The target is an antibiotic biosynthesis monooxygenase from Brevundimonas sp.

Target sequence: MYGLITRLTANPGQREALTELLVGGLAYRPGCLSYIVALDPQTHDGLWVTEVWMDEAAHKASLAMPETKSFTTRGWPMIATMHDTVVTQPVGGLGLD

Starting antibody Fv, numbered sequentially along each chain: VH: EVQLEQSGAELMKPGASVKISCKATGYIVTRRVVEWIKQRPGHSLEWIGEIYPLAWFEYYNEKVKGKVTFTADASSNTAYMQLSSLTSEDSAVYYCARYDDGDVYWGQGTTLTVSS VL: DIELTQSPATLSVTPGDSVSLSCRASQSVSNSLHWYQQKSHESPRLLIKYASTLQSGIPSRFSGSGSGTDFTLSINSVETEDFGVYFCQQRLGRPFTFGGGTKLDIK

The two are predicted to dock like this:
Amino acid sequence: MYGLITRLTANPGQREALTELLVGGLAYRPGCLSYIVALDPQTHDGLWVTEVWMDEAAHKASLAMPETKSFTTRGWPMIATMHDTVVTQPVGGLGLD
Amino acid sequence: EVQLEQSGAELMKPGASVKISCKATGYIVTRRVVEWIKQRPGHSLEWIGEIYPLAWFEYYNEKVKGKVTFTADASSNTAYMQLSSLTSEDSAVYYCARYDDGDVYWGQGTTLTVSS
Amino acid sequence: DIELTQSPATLSVTPGDSVSLSCRASQSVSNSLHWYQQKSHESPRLLIKYASTLQSGIPSRFSGSGSGTDFTLSINSVETEDFGVYFCQQRLGRPFTFGGGTKLDIK
Repeated sequence: MYGLITRLTANPGQREALTELLVGGLAYRPGCLSYIVALDPQTHDGLWVTEVWMDEAAHKASLAMPETKSFTTRGWPMIATMHDTVVTQPVGGLGLD
Repeated sequence: EVQLEQSGAELMKPGASVKISCKATGYIVTRRVVEWIKQRPGHSLEWIGEIYPLAWFEYYNEKVKGKVTFTADASSNTAYMQLSSLTSEDSAVYYCARYDDGDVYWGQGTTLTVSS
Repeated sequence: DIELTQSPATLSVTPGDSVSLSCRASQSVSNSLHWYQQKSHESPRLLIKYASTLQSGIPSRFSGSGSGTDFTLSINSVETEDFGVYFCQQRLGRPFTFGGGTKLDIK
């Protein structure tokens, strides 16, 4: 499995709209096993996105999908700062067994 | 420690293309946004755009659309900016940069001279 | 695009003077405004982040204030190493534009 953990900050006032685009647009791509968008309770505009993919190839293939291209146009401009992305090797968990 | 090391100065003719490199040390370049900035002699800094290589999210300043392409190579840990159809207006120092929670790490700059 | 107007364009001062540099945005950028110093033939150096937070390693004689559209960089008792050009940058909306700069010269 191939995991991604990303912290980002939305533009002021755009966190809710960005969350909707992430969950509605990117969460249901083939090969994605888990896609969790979480608000950062310590900031007004902070978000965490946690992803688990079958493998890196499935994630790479998702980059060409219409959903991902739509996000590049509509959602990316709502992101003020993309802070960090951590790549992980998920080994399991509730919901991933 | 985070460092960005850029390729050396370039002397090019009008109409050519050039590829400026930005090698990262201390982190994996494809996991962070890389930004590119232009500075003409005696002018302010001009933000050109950015790429998040892991997901190929990118943004180009409208002023450079069609002229500039960003790429990155994970195996060499290097980001690239290609400029095409060079004119004298492209003569500048070009910086790569990484933004990190209000911190920014700058490359040393690459001087591009376009002359006929 | 969000325009940043810096004033004055040039300041001539004697070491020991205190100065204030202005940056005004064409629309609110909240606190998403950062200040840089650039010396001749060098990359810019971050001084102040998020309008008022001093970057680690920057002398305490530098300070920033403001929010929304009006921002100020202050240097209390200018030293000879402070001469150069100062830029503001907003990072609220793409493109992340810079101001035109204020040159700090020796009088």

All structures and binding outcomes described here come from calculation, not experiment.

The first mutant changes VL Arg94 to Phe, removing a side chain that hydrogen bonds to the backbone of target Ile79. The mutation is predicted to be severely damaging. No reliable binding pose emerges, perhaps because a phenyl ring cannot donate that bond.

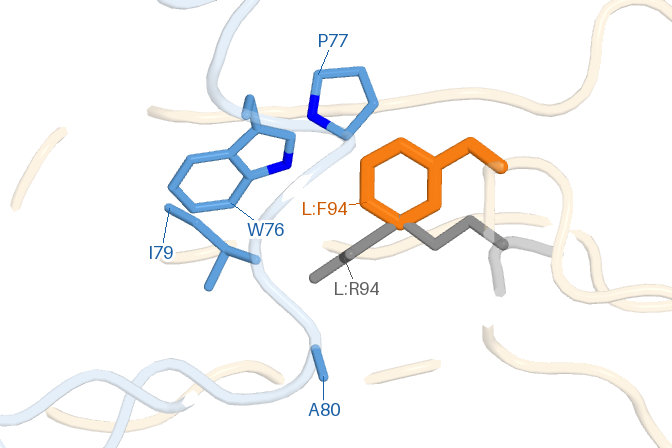
VL Arg94 to Phe near target Trp76, Pro77, Ile79 and Ala80, with the old side chain gray, the new one orange and target residues blue. Dashes in these pictures mark polar contacts in a single prediction; the text counts only contacts that most of the models share.

VH Tyr52 packs against target Trp76 and Met82 and hydrogen bonds to Thr85. Changing Tyr52 to Val is predicted to be tolerated, with no gain. Valine keeps the packing but loses the bond, while VH Arg31 forms polar contacts with target Asp84 and Thr85 that may compensate.

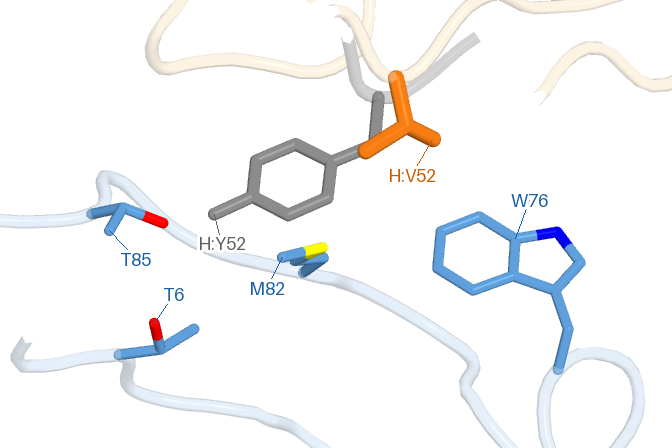
VH Tyr52 to Val, with target Thr6, Trp76, Met82 and Thr85.

VH Asp101 to Lys reverses the charge of a residue that rests against target His83 and hydrogen bonds to it. This mutant is expected to be a far weaker binder. Its placement on the target is uncertain, but lysine cannot accept a hydrogen bond and may be repelled by nearby target Arg7.

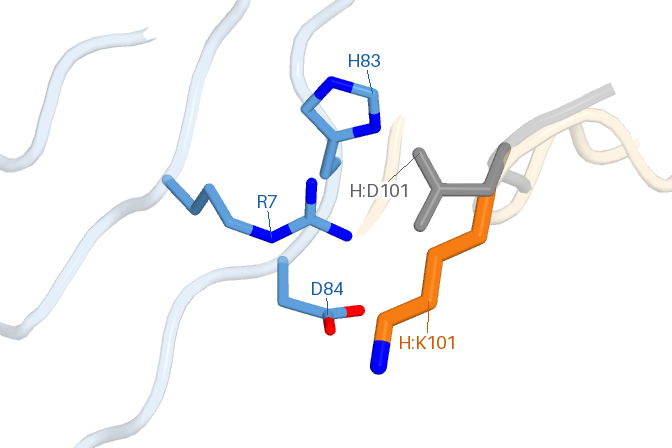
VH Asp101 to Lys, overlaid on the earlier pose, with target Arg7, His83 and Asp84.

VH Leu54 lies against target Leu4 and Thr85. The mutation Leu54 to Asp is strongly disfavored by the calculation, which finds no convincing complex. Burying a carboxylate against a largely nonpolar patch is probably costly.

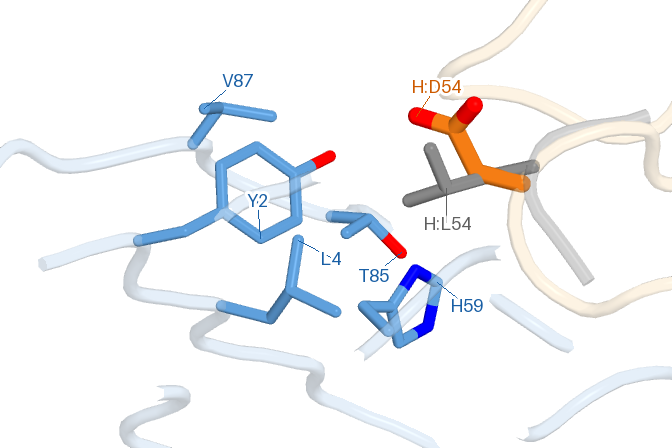
VH Leu54 to Asp, overlaid on the earlier pose, with target Tyr2, Leu4, His59, Thr85 and Val87.

VH Glu58 to Leu alters a residue that only grazes target Thr72 and Trp76. The mutant performs about as well in silico as the best design so far, still the starting Fv. Leucine stays just as peripheral, which may be why its chemistry matters little.

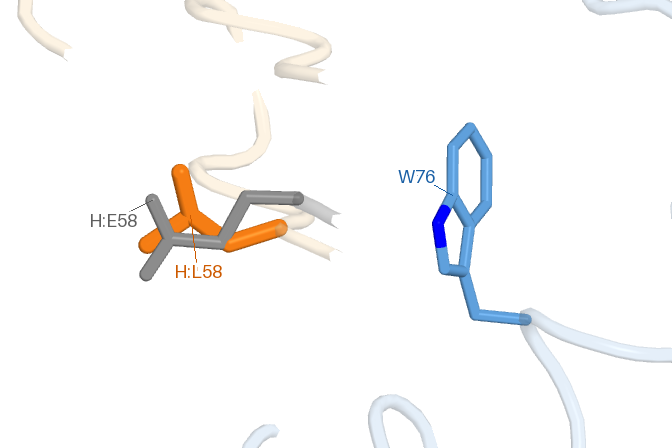
VH Glu58 to Leu beside target Trp76.

VH Arg32 packs on target His83 and Asp84, forming a salt bridge with the latter. Changing Arg32 to Tyr is computed to be neutral. The ring preserves the packing, and VH Asp100 gains a hydrogen bond to target His83, so the salt bridge appears dispensable.

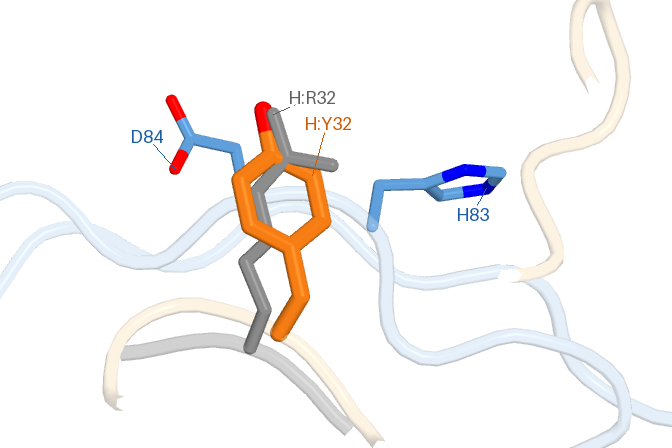
VH Arg32 to Tyr, with target His83 and Asp84.

VH Tyr52 to Arg puts a charge in place of the ring that contacts target Trp76, Met82 and Thr85. The mutant underperforms badly in silico and cannot be placed with confidence. Since valine is tolerated here, the likely problem is a long, charged side chain on a hydrophobic surface.

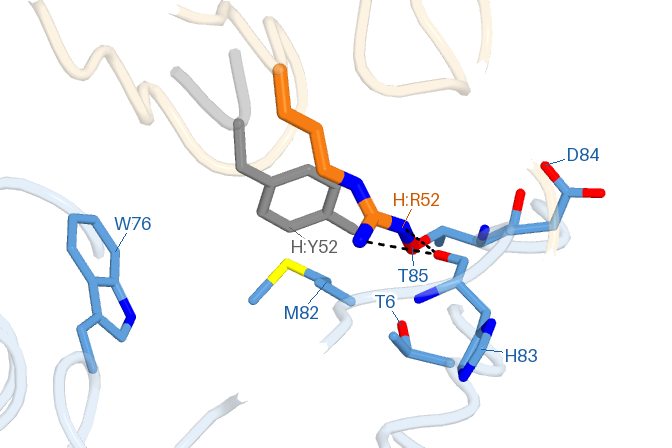
VH Tyr52 to Arg, with target Thr6, Trp76, Met82, His83, Asp84 and Thr85.

VL Arg94 to Ser shortens the side chain that reaches the backbone of target Ile79. This is computed to be highly unfavorable, leaving no dependable pose. Neither a small polar residue nor an aromatic one substitutes, suggesting that arginine's reach and polar tip are needed together.

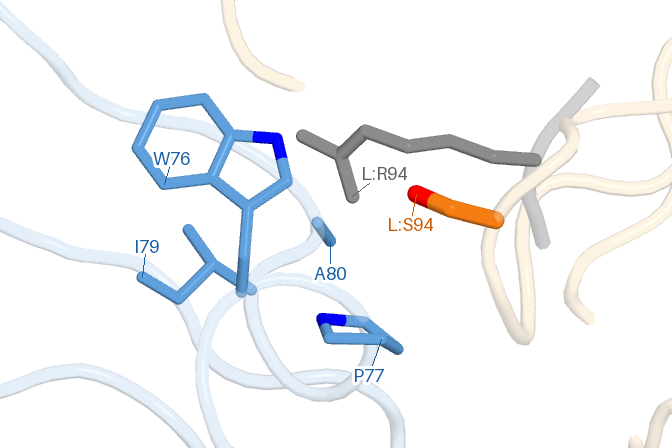
VL Arg94 to Ser, with target Trp76, Pro77, Ile79 and Ala80.

VH Val33 sits against target Trp76 and Met82. The mutation Val33 to Leu leaves predicted binding essentially unchanged. Leucine touches the same residues, so the site seems to accept a somewhat larger aliphatic group without rewarding it.

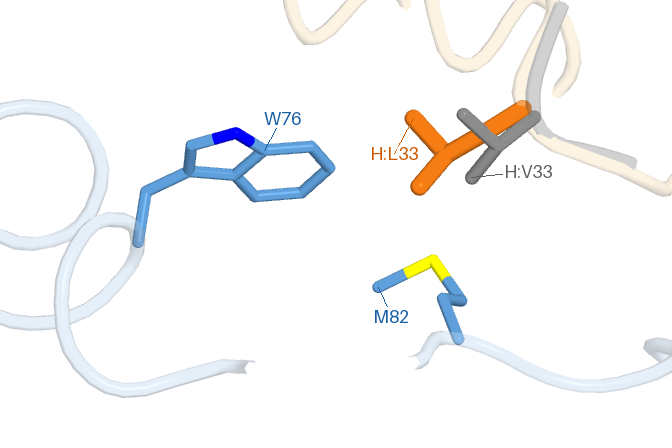
VH Val33 to Leu, with target Trp76 and Met82.

VH Asp101 to Glu lengthens the acid that packs on and hydrogen bonds to target His83. It is predicted to be tolerated but no better. Glutamate retains those contacts and adds a salt bridge to target Arg7. Alongside the lysine result, this suggests that charge matters more than length.

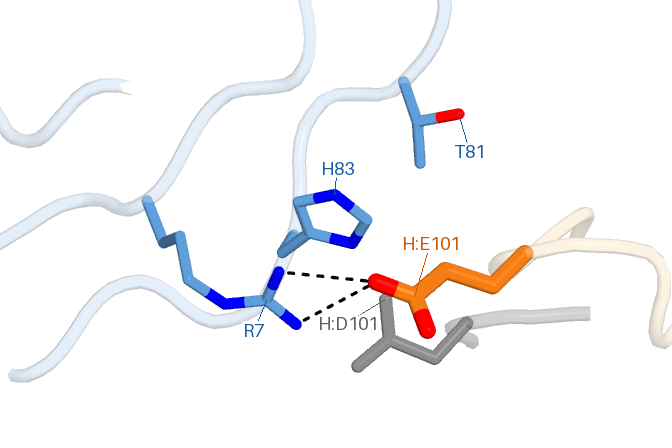
VH Asp101 to Glu, with target Arg7, Thr81 and His83.

VH Ala55, which barely reaches target Leu63, is the site of Ala55 to Leu. The mutation is predicted to be advantageous, and this mutant becomes the best design so far. Leucine packs on target Met82, plausibly filling hydrophobic space that alanine leaves open. Other contacts shift and may contribute: VH Arg98 forms a salt bridge with target Asp84, VH Arg31 makes a backbone hydrogen bond with target Thr85, and VH Phe57 trades target Phe71 for Thr72.

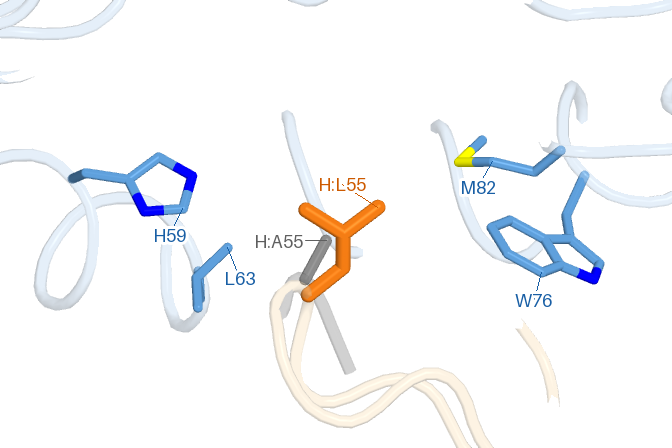
VH Ala55 to Leu, with target His59, Leu63, Trp76 and Met82.

With VH Leu55 in place, VH Tyr52 to Arg again replaces the ring that contacts target Trp76, Met82 and Thr85. The calculation heavily disfavors it and yields no credible pose. The added packing nearby apparently does not make a charge acceptable here.

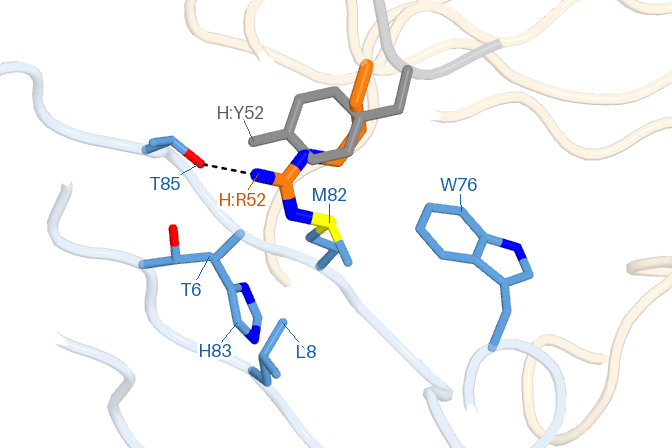
VH Tyr52 to Arg in the Leu55 background, with target Thr6, Leu8, Trp76, Met82, His83 and Thr85.

VH Arg32 to His exchanges the residue that packs on target His83 and pairs with Asp84. The mutant is expected to be a much stronger binder and is now the best design so far. Histidine keeps the packing without the salt bridge, so contacts alone do not explain the gain. Possibly a compact ring fits better than arginine or tyrosine now that VH Arg98 pairs with target Asp84, although tyrosine is untested in this background.

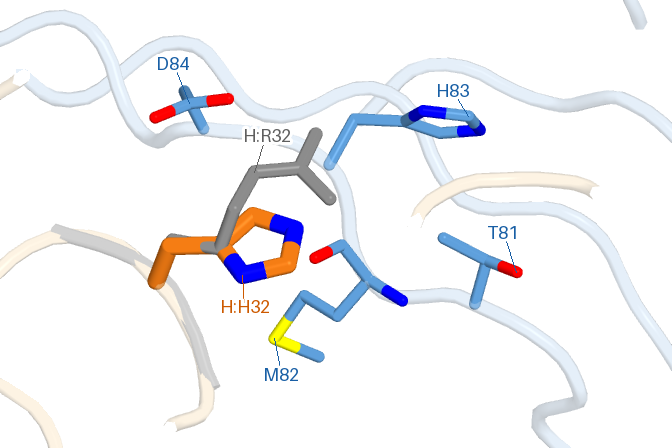
VH Arg32 to His, with target Thr81, Met82, His83 and Asp84.

VH Arg31 packs on target Thr85 and Val87, and its backbone hydrogen bonds to that of Thr85. Changing Arg31 to Leu is computed to be unfavorable. Leucine retains the packing, but the backbone bond disappears, as does the contact of VH Leu55 with target Met82. The side chain may therefore help position its loop.

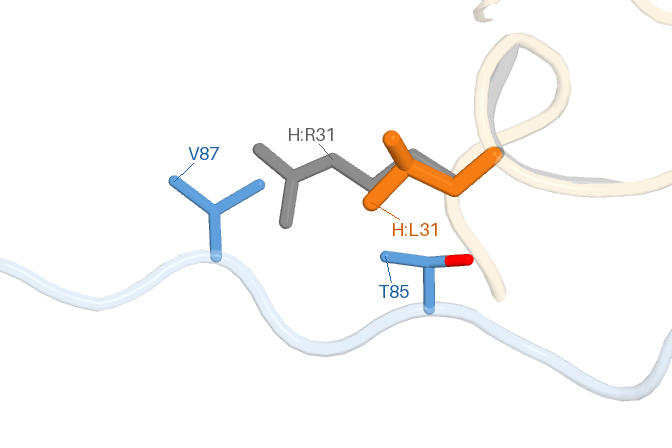
VH Arg31 to Leu, with target Thr85 and Val87.

VL Ser32 to Trp enlarges a residue that only brushes target Pro12. The mutant falls far short of the best design so far in silico. Tryptophan packs on target Thr9, Pro12 and Ala80, but VH Asp101 loses its hydrogen bonds to target Thr9 and Thr81. The bulky ring may displace contacts worth more than those it adds.

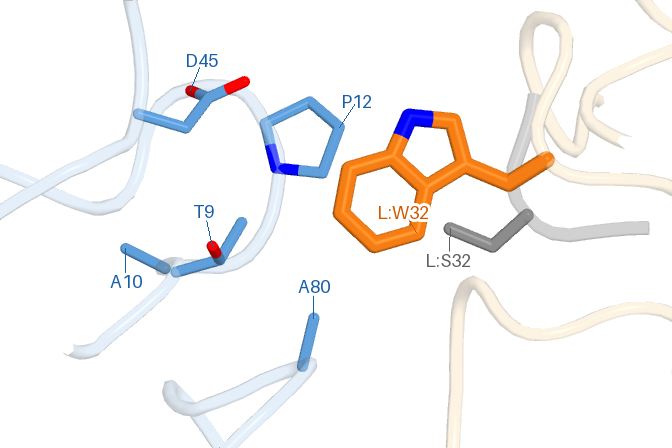
VL Ser32 to Trp, with target Thr9, Ala10, Pro12, Asp45 and Ala80.

VH Tyr99 makes only glancing contact with target Ala80 and Thr81. The mutation Tyr99 to Phe is favored by the calculation and is kept. Phenylalanine merely skims Thr81, so the contacts offer no clear reason for the improvement.

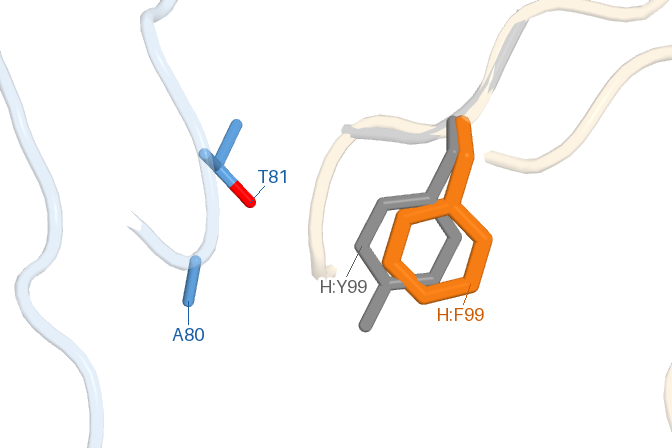
VH Tyr99 to Phe, with target Ala80 and Thr81.

The best design overall carries VH Ala55 to Leu, Arg32 to His and Tyr99 to Phe. It far outperforms the starting Fv in silico, and its interface is modelled with confidence.

Final sequence: VH: EVQLEQSGAELMKPGASVKISCKATGYIVTRHVVEWIKQRPGHSLEWIGEIYPLLWFEYYNEKVKGKVTFTADASSNTAYMQLSSLTSEDSAVYYCARFDDGDVYWGQGTTLTVSS VL: DIELTQSPATLSVTPGDSVSLSCRASQSVSNSLHWYQQKSHESPRLLIKYASTLQSGIPSRFSGSGSGTDFTLSINSVETEDFGVYFCQQRLGRPFTFGGGTKLDIK

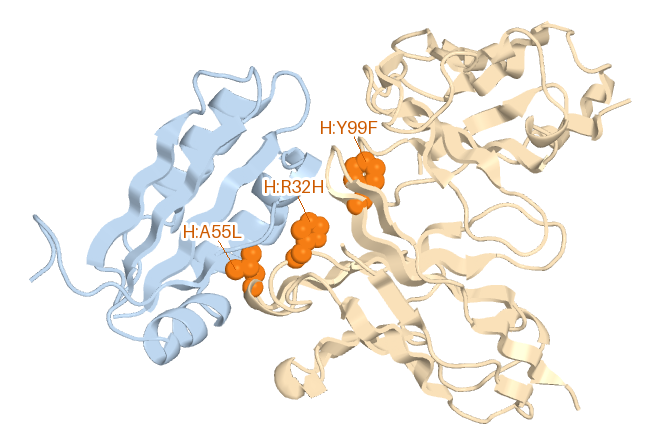
The final complex, with the target pale blue, the binder pale orange and side chains that differ from the start as orange spheres.

The predictions favor a binder that covers target Trp76 and Met82 with hydrophobic side chains: Val or Leu at VH 33, Tyr or Val at VH 52, and Leu at VH 55, with VH Leu54 beside them on target Thr85. Around target Thr81, His83 and Asp84, they favor polar partners, namely an acid at VH 101 and histidine at VH 32, with VH Arg98 supplying the salt bridge. Phe is preferred to Tyr at VH 99. Arginine is best retained at VH 31, along target Thr85 and Val87, and at VL 94, which lies against target Trp76 in the final model.

The calculations argue against arginine at VH 52, aspartate at VH 54, lysine at VH 101 and a bulky ring at VL 32. Added contacts do not guarantee better predicted binding, particularly when existing hydrogen bonds are lost in exchange.